# Tuning a minibinder against an Actinomycetota histidine kinase

The target is a histidine kinase from Actinomycetota, possibly a single domain of it.

Target sequence: MSSSPAVSVLVVDDQRPFRLAVRAVLRRAAGFVLAGEAETGEDALTAAARLRPDLVLMDVNLPGINGVVAGSRIQQDAPGTVVVLCSTYVRTDLPAAVADSGLDYLCKEDLAPSVLRDIWRRHGPDGPPDAPAPAPAPA

Starting binder sequence: SYFRRELRKLLRQIRSIYKVYALVISLKIEDFEEEGEGEEEEERLKELIRKLIRDFFDDVRSEIRKFLRKFRQ

Co-folded model of the target and the binder:
């Protein structure tokens, strides 16, 4: 009973730097593994259906369908999958569509093993308190 | 003013882009230091860093073009 399966992560970003950052952070984050990568919203839907990841890190600005649409669709199709929207917007600049999506948010510059653990703690099997996350606060 | 607010947004975006690239590079340097500093590994790191630097400037250029389009005409 001592081992838990690793949290499988799908990263979706058309740009290489964030995908590279996620790969490097996951090597340092015990209990998390990369399940796969995608570069478009459409590919993310296909990858999520095939891979059934526990956590999706979804860039907001994707070619094709945007990350808010793709992320919302993945969560609808698999309610147990945690979807986190990612971008370089600081929270004071966050577009309304992202803020109103009901999905969690990560500013890409904040990516770290501890941040992934905090995200999973909020939404994973041991879930946080039932209070909804507040809207992004002004800086 | 609208111009000054949008300029501050642009600067925050550039800073955030920079921080993502800095994060990647710093983690790759740590990997290189842990895996040994062989000549082949060093050359791969140099190529990656060169590509990342080009990509960074392309991303910044793209953000600047978006900003300038807001004030065309």
């Amino acid at each position: 009973m001592s081992s838990s399966p690793a949290v499988s992560v799908l990263v979706v970003d058309d740009q290489r730097p964030f995908r590279l950052a996620v790969r490097a952070v996951l090597r340092r984050a015990a209990g998390f593994v990369l399940a796969g990568e995608a570069e478009t919203g459409e590919d993310a839907l296909t990858a999520a259906a095939r891979l059934r990841p526990d956590l999706v890190l979804m860039d907001v600005n994707l070619p094709g369908i945007n990350g808010v649409v793709a992320g919302s669709r993945i969560q609808q199709d698999a309610p147990g999958t945690v979807v986190v929207l990612c971008s370089t917007y600081v929270r004071t600049d966050l577009p309304a569509a992202v803020a109103d999506s009901g999905l969690d948010y990560l500013c890409k510059e904040d990516l770290a093993p501890s941040v992934l653990r905090d995200i999973w703690r909020r939404h994973g099997p041991d879930g946080p308190p039932d209070a909804p996350a507040p809207a992004p606060a002004p800086a | 003013s609208y111009f000054r607010r949008e300029l501050r947004k642009l600067l925050r975006q550039i800073r955030s882009i920079y921080k993502v690239y800095a994060l990647v590079i710093s983690l790759k340097i740590e990997d290189f230091e842990e895996e040994g500093e062989g000549e082949e590994e060093e050359e791969r790191l140099k190529e990656l860093i060169r590509k990342l630097i080009r990509d960074f400037f392309d991303d910044v250029r793209s953000e600047i073009r978006k900003f300038l389009r807001k004030f065309r005409q």

Nothing here is measured in a lab: every structure and every call on binding is a computer prediction.

## 1. V20L

V20L — predicted call: better. In the binder's first helix, Val20 rests against the target's Lys108 and Glu109. The longer leucine keeps Lys108 and reaches Pro17, Phe18, Ala21 and Leu111, a nonpolar patch that probably rewards the extra burial.

The binder also shifts. Its Arg12 trades a salt bridge with the target's Asp93 for contacts with Thr88 and Tyr89, while its Lys9 leaves Asp93 and its Gln13 loses a hydrogen bond to Thr88. This mutant becomes the parent, the design on which further replacements are made.

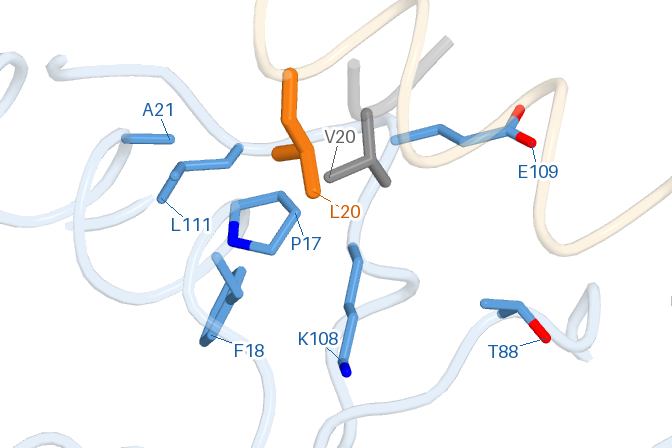
V20L, with the old side chain gray, the new one orange, and target residues including Pro17, Phe18, Ala21 and Leu111 blue. The close-ups each come from a single predicted structure, whose polar contacts are dashed; the discussion ignores those that don't recur across predictions.

## 2. E63T

Here is the call for E63T: predicted binding is flat. Glu63, in the binder's second helix, only grazes the target's Gln15, and threonine finds no lasting partner. There seems to be little to lose here, and the parent stays.

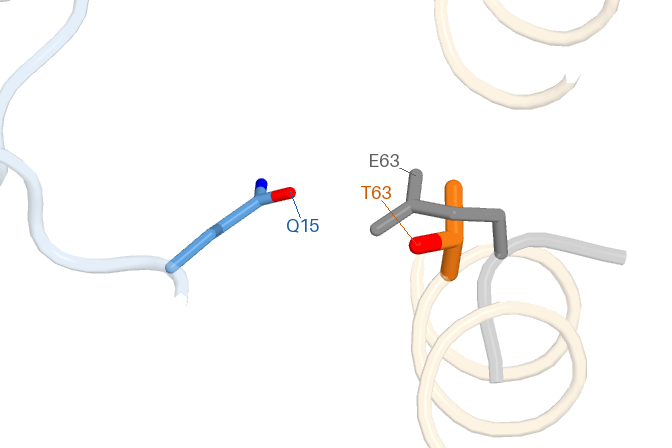
E63T beside the target's Gln15.

## 3. S16T + D55L + E63Q

Predicted binding by the S16T + D55L + E63Q mutant surpasses that of the parent. Binder Ser16 touches the target's Thr88; threonine, with an added methyl group, also meets Lys108. In the second helix, Leu55 gives up aspartate's salt bridge and backbone hydrogen bond with the target's Arg16 but still lies against it, plausibly using arginine's hydrocarbon stem. Gln63 turns a glancing contact with target Gln15 into a hydrogen bond.

No one replacement can be credited, and all three enter the new parent.

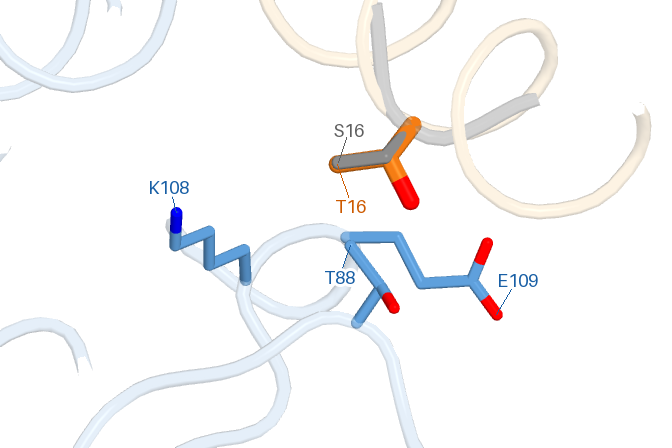
S16T near the target's Thr88, Lys108 and Glu109.

## 4. D31N

D31N — predicted call: no difference. The binder's Asp31 forms a salt bridge with the target's Arg28, and neutral asparagine substitutes a hydrogen bond. The charge may be dispensable because binder Glu30 and Glu34 also pair with that arginine. The parent stands.

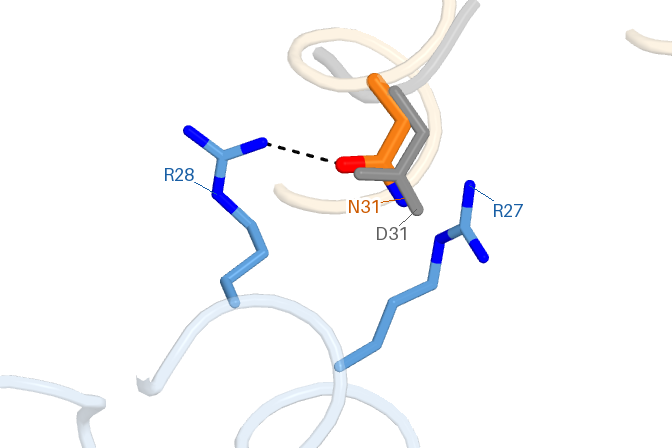
D31N beside the target's Arg27 and Arg28.

## 5. R12L + L23V + L55R

Here is the call for R12L + L23V + L55R: predicted binding is down. Binder Arg12 covers the target's Thr88 and Tyr89, whereas leucine keeps only Tyr89. Shortening Leu23 to valine leaves it almost out of reach of target Val25 and Leu111. Arg55 puts a positive charge beside the target's positive Arg16. Lost packing and repulsion could both contribute, and the mutant is dropped.

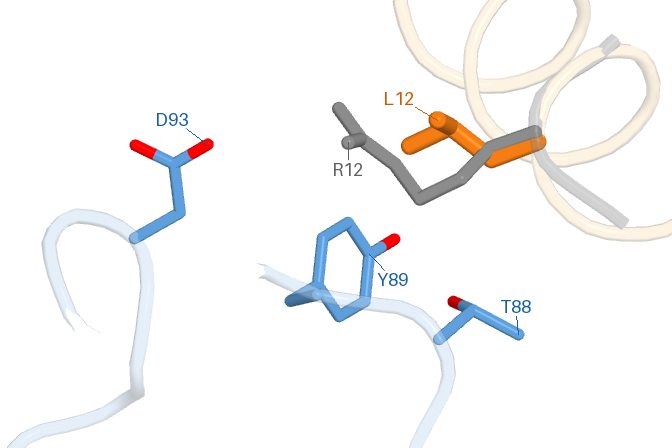
R12L near the target's Thr88, Tyr89 and Asp93.

## 6. Q63L

Predicted binding by the Q63L mutant resembles that of the parent. Leucine cannot make the hydrogen bond from binder Gln63 to target Gln15 and gains nothing in its place. That bond therefore seems an unlikely source of the gain in mutant 3. The parent keeps Gln63.

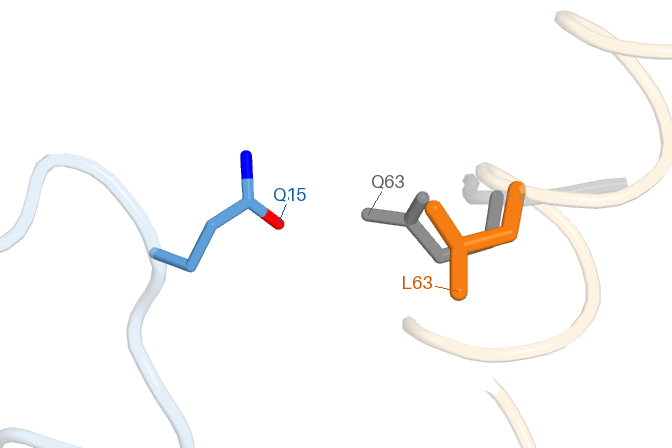
Q63L beside the target's Gln15.

## 7. L20Y + Y21E + L27I

L20Y + Y21E + L27I — predicted call: far worse. In the parent, Leu20 fills the patch around target Phe18, Tyr21 lies on target Pro17 and Leu20, and Leu27 meets Ala24, Val25 and Arg28. The mutant has no reliable modelled placement, so its contacts cannot be read. Tyrosine may be too bulky, glutamate too polar, or isoleucine the wrong shape. None is kept.

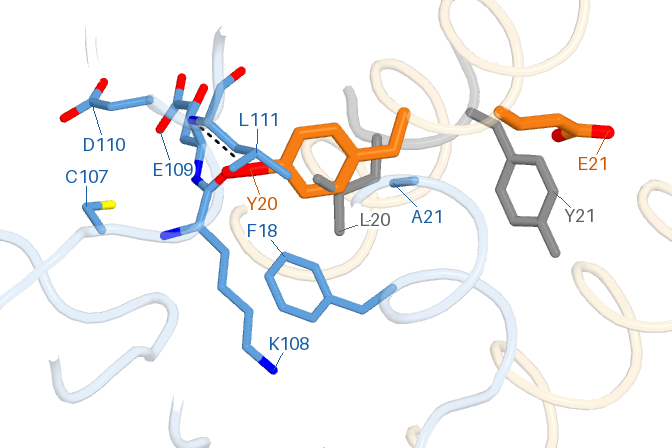
L20Y and Y21E with target residues including Phe18, Ala21, Lys108 and Leu111.

## 8. I17S + D31E + E35R

Here is the call for I17S + D31E + E35R: predicted binding is flat. Binder Ser17 still touches the target's Pro17, as isoleucine does. Glu31 moves the salt bridge from target Arg28 to Arg27 while leaning on Arg28. Position 35, previously without a partner, now brings a like charge near Arg27. These effects may be small or may cancel, and the parent is unchanged.

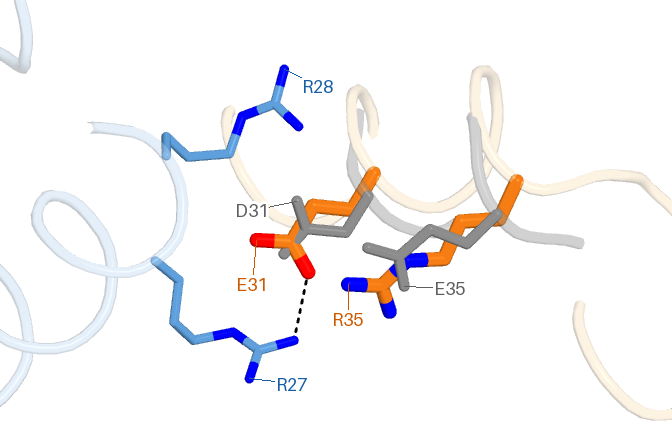
D31E and E35R near the target's Arg27 and Arg28.

## 9. L27W

Predicted binding by the L27W mutant trails that of the parent. Tryptophan keeps leucine's contacts with the target's Ala24, Val25 and Arg28 and adds a backbone hydrogen bond with Arg28. Yet binder Leu20 and Leu23 both lose target Leu111, and binder Glu34 loses its salt bridge to Arg28. The large ring probably props the helix away from the surface, so Leu27 stays.

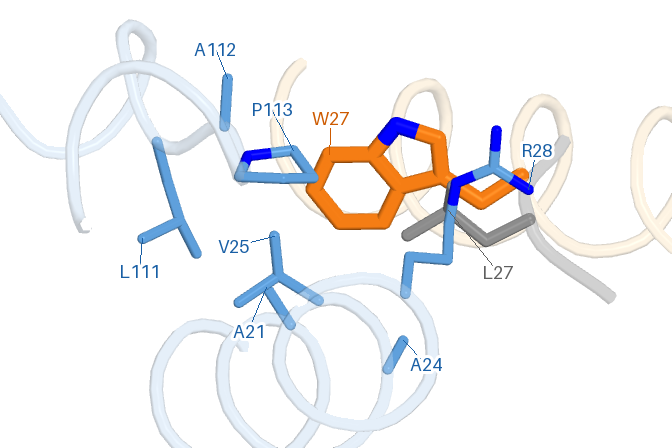
L27W among the target's Ala24, Val25, Arg28 and Leu111.

## 10. R15I

R15I — predicted call: no difference. Binder Arg15 pairs with the target's Glu109, which isoleucine only brushes. Binder Lys19, one helical turn away, takes over the salt bridge and may make up the loss. The parent retains Arg15.

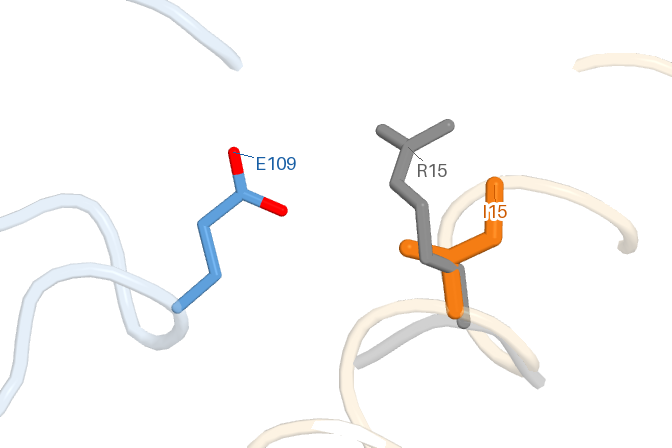
R15I beside the target's Glu109.

## 11. E30K

Here is the call for E30K: predicted binding is flat. Reversing the charge removes the salt bridge from binder Glu30 to target Arg28, though lysine still rests against that arginine. Binder Asp31 and Glu35 form new bridges to target Arg27, perhaps compensating. The replacement is not adopted.

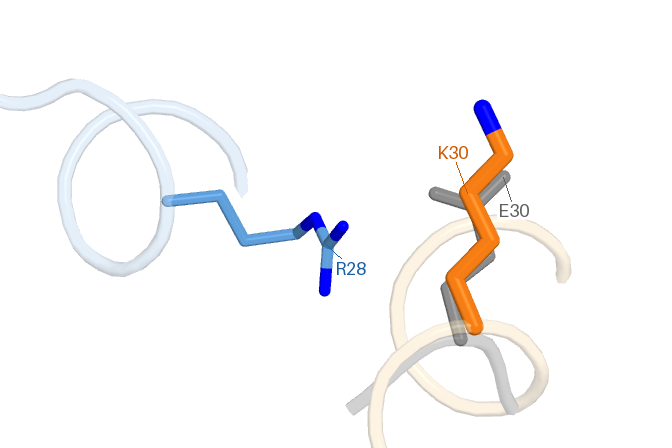
E30K beside the target's Arg28.

## 12. E30I

Predicted binding by the E30I mutant resembles that of the parent. Isoleucine also exchanges the salt bridge for packing against target Arg28, this time without new bridges elsewhere. With acidic, basic and nonpolar residues faring alike, the charge at binder position 30 appears to matter little. Glu30 remains.

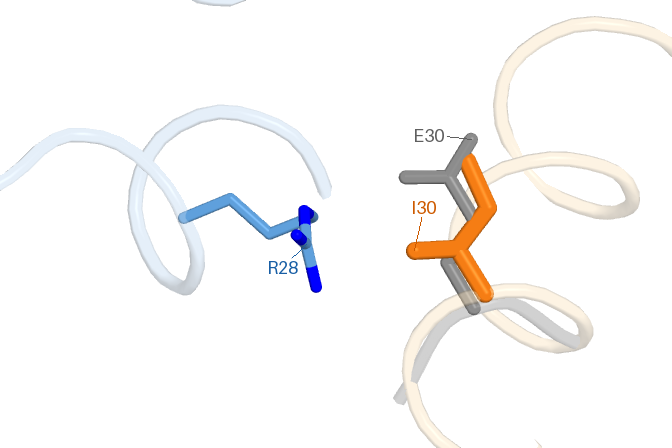
E30I beside the target's Arg28.

## 13. I17V + K19R + L55F

I17V + K19R + L55F — predicted call: no difference. Binder Val17 and Arg19 preserve the contacts with target Pro17 and Glu109, respectively. Phe55 extends beyond target Arg16 to target Leu20, and binder Tyr21 gains a hydrogen bond to Arg16. However, the binder's own Leu20 loses target Leu111. Gains and losses may balance, and the parent stays.

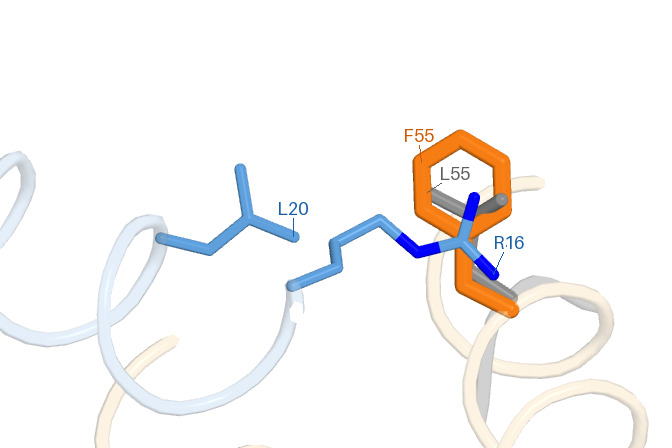
L55F with the target's Arg16 and Leu20.

## 14. R12I + L20Y + D59W

Here is the call for R12I + L20Y + D59W: predicted binding is sharply down. The replacements remove binder Arg12 from target Thr88 and Tyr89, Leu20 from its nonpolar patch, and Asp59 from a salt bridge with target Arg16 and a contact with Pro17. No trustworthy complex emerges, and the mutant is discarded. Tyr20, shared with mutant 7, is the main suspect, although neither mutant tests it alone.

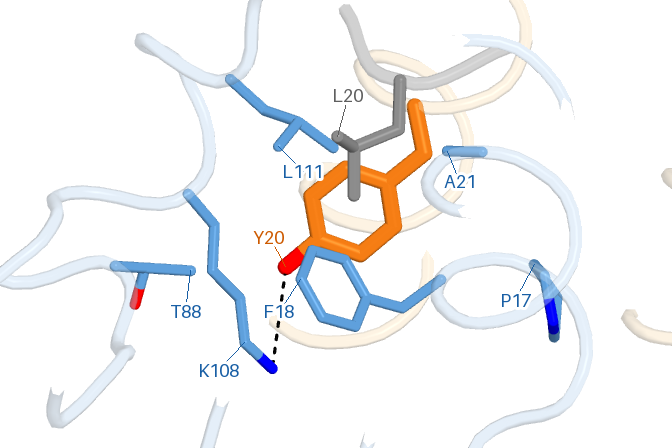
L20Y with target residues including Pro17, Phe18, Ala21 and Leu111.

## 15. I17T + V24I + D31E

Predicted binding by the I17T + V24I + D31E mutant resembles that of the parent. Binder Thr17 keeps target Pro17, and Ile24 meets the same target residues as valine: Leu20, Ala21 and Ala24. Glu31 again bridges to target Arg27, while binder Gln63 loses its hydrogen bond. The added carbon at position 24 finds no new partner, which may explain the lack of gain. The parent stands.

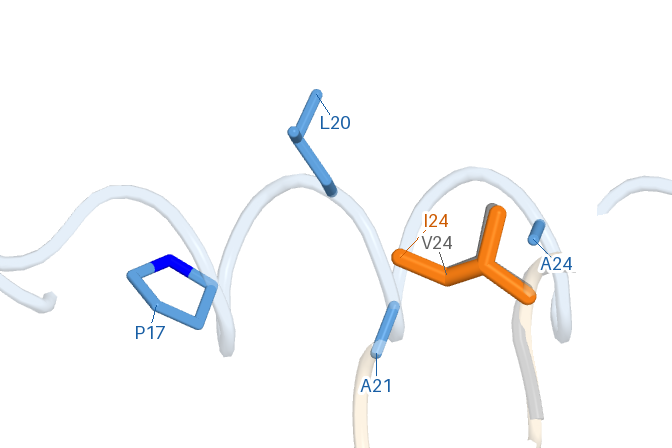
V24I facing the target's Pro17, Leu20, Ala21 and Ala24.

## 16. K28S

K28S — predicted call: no difference. Binder Lys28 sits near the similarly charged target Arg27. Serine removes that pairing and hardly touches Arg27, which gains a salt bridge with binder Asp31. This looks favorable, so the contacts do not explain the flat result. Lys28 is retained.

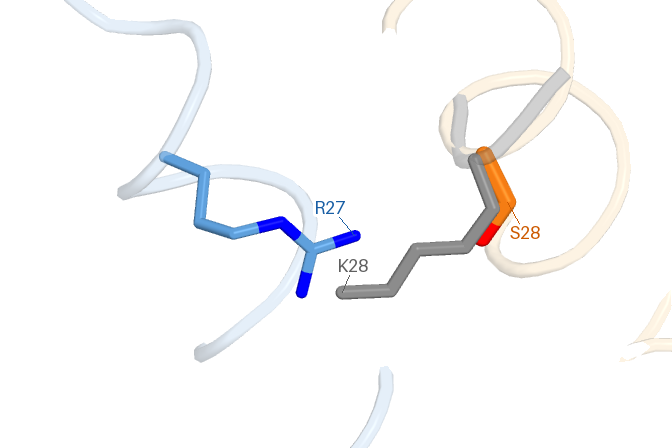
K28S beside the target's Arg27.

## 17. L23N + E30D + E34N

Here is the call for L23N + E30D + E34N: predicted binding is down. Binder Asn23 exchanges leucine's packing on target Val25 and Leu111 for a hydrogen bond to the Leu111 backbone, and binder Leu20 loses Leu111 too. Asp30 and Asn34 both give up salt bridges with target Arg28. Since position 30 tolerates other changes, positions 23 and 34 are the likelier causes. The mutant is set aside.

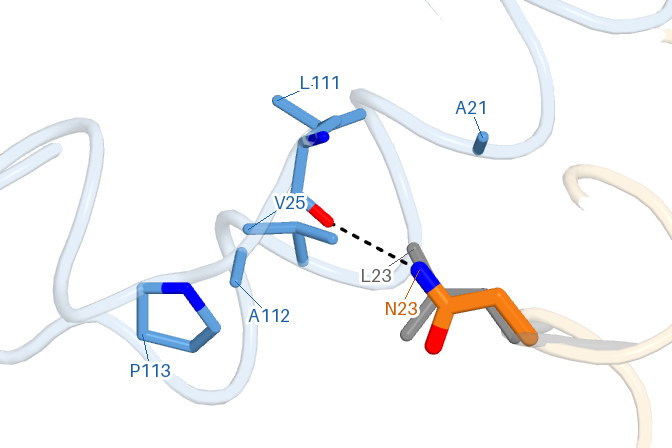
L23N near the target's Ala21, Val25 and Leu111.

## 18. L20E + E30L + K66I

Predicted binding by the L20E + E30L + K66I mutant trails that of the parent. Binder Glu20 keeps target Pro17, Phe18 and Ala21 and hydrogen-bonds to the Phe18 backbone, but loses Leu111. Leu30 swaps a salt bridge for packing on target Arg28, and Ile66 drops lysine's faint contact with target Gln15. Those two changes look mild, so burying a charge at position 20 is the probable cost. The parent stays.

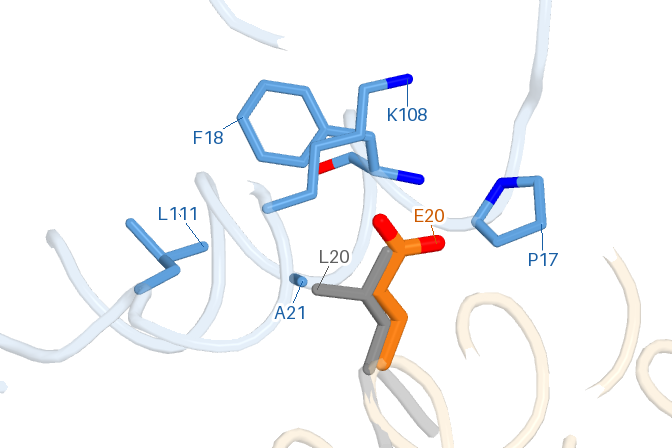
L20E among the target's Pro17, Phe18, Ala21, Lys108 and Leu111.

## What the predictions favor

The best design is mutant 3, carrying S16T + V20L + D55L + E63Q. Its modelled interface is confident, and its predicted binding is far better than that of the starting design.

Final binder sequence: SYFRRELRKLLRQIRTIYKLYALVISLKIEDFEEEGEGEEEEERLKELIRKLIRLFFDDVRSQIRKFLRKFRQ

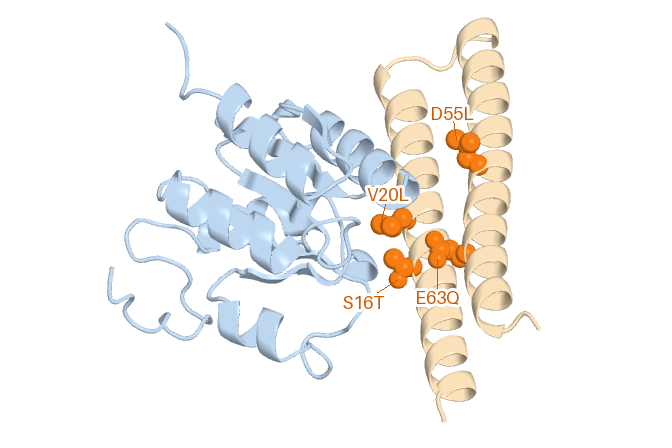
The final complex, with the target pale blue, the binder pale orange, and side chains that differ from the start as orange spheres.

The predictions favor medium-sized nonpolar side chains along the binder's first helix. Leu20 has the clearest support, covering the target's Pro17, Phe18, Ala21 and Leu111. Binder Leu23, Val24 and Leu27 extend that surface toward target Ala24 and Val25, with Tyr21 alongside. Binder Thr16 against target Thr88 and Lys108, and Leu55 against target Arg16, are favored as a set with Gln63, whose hydrogen bond seems optional. Binder Arg12 and Asp59 are sensible to keep, though neither is changed alone.

Around this core, the binder offers acidic residues to target Arg28 and a basic one to Glu109, but single replacements at positions 15, 28, 30 and 31 leave predicted binding about level.

The predictions disfavor tryptophan at binder position 27. On the less direct evidence of combined replacements, they also argue against tyrosine or glutamate at 20, a smaller or polar residue at 23, and a positive charge at 55. Here, a new hydrogen bond does not appear to repay disturbed nonpolar packing.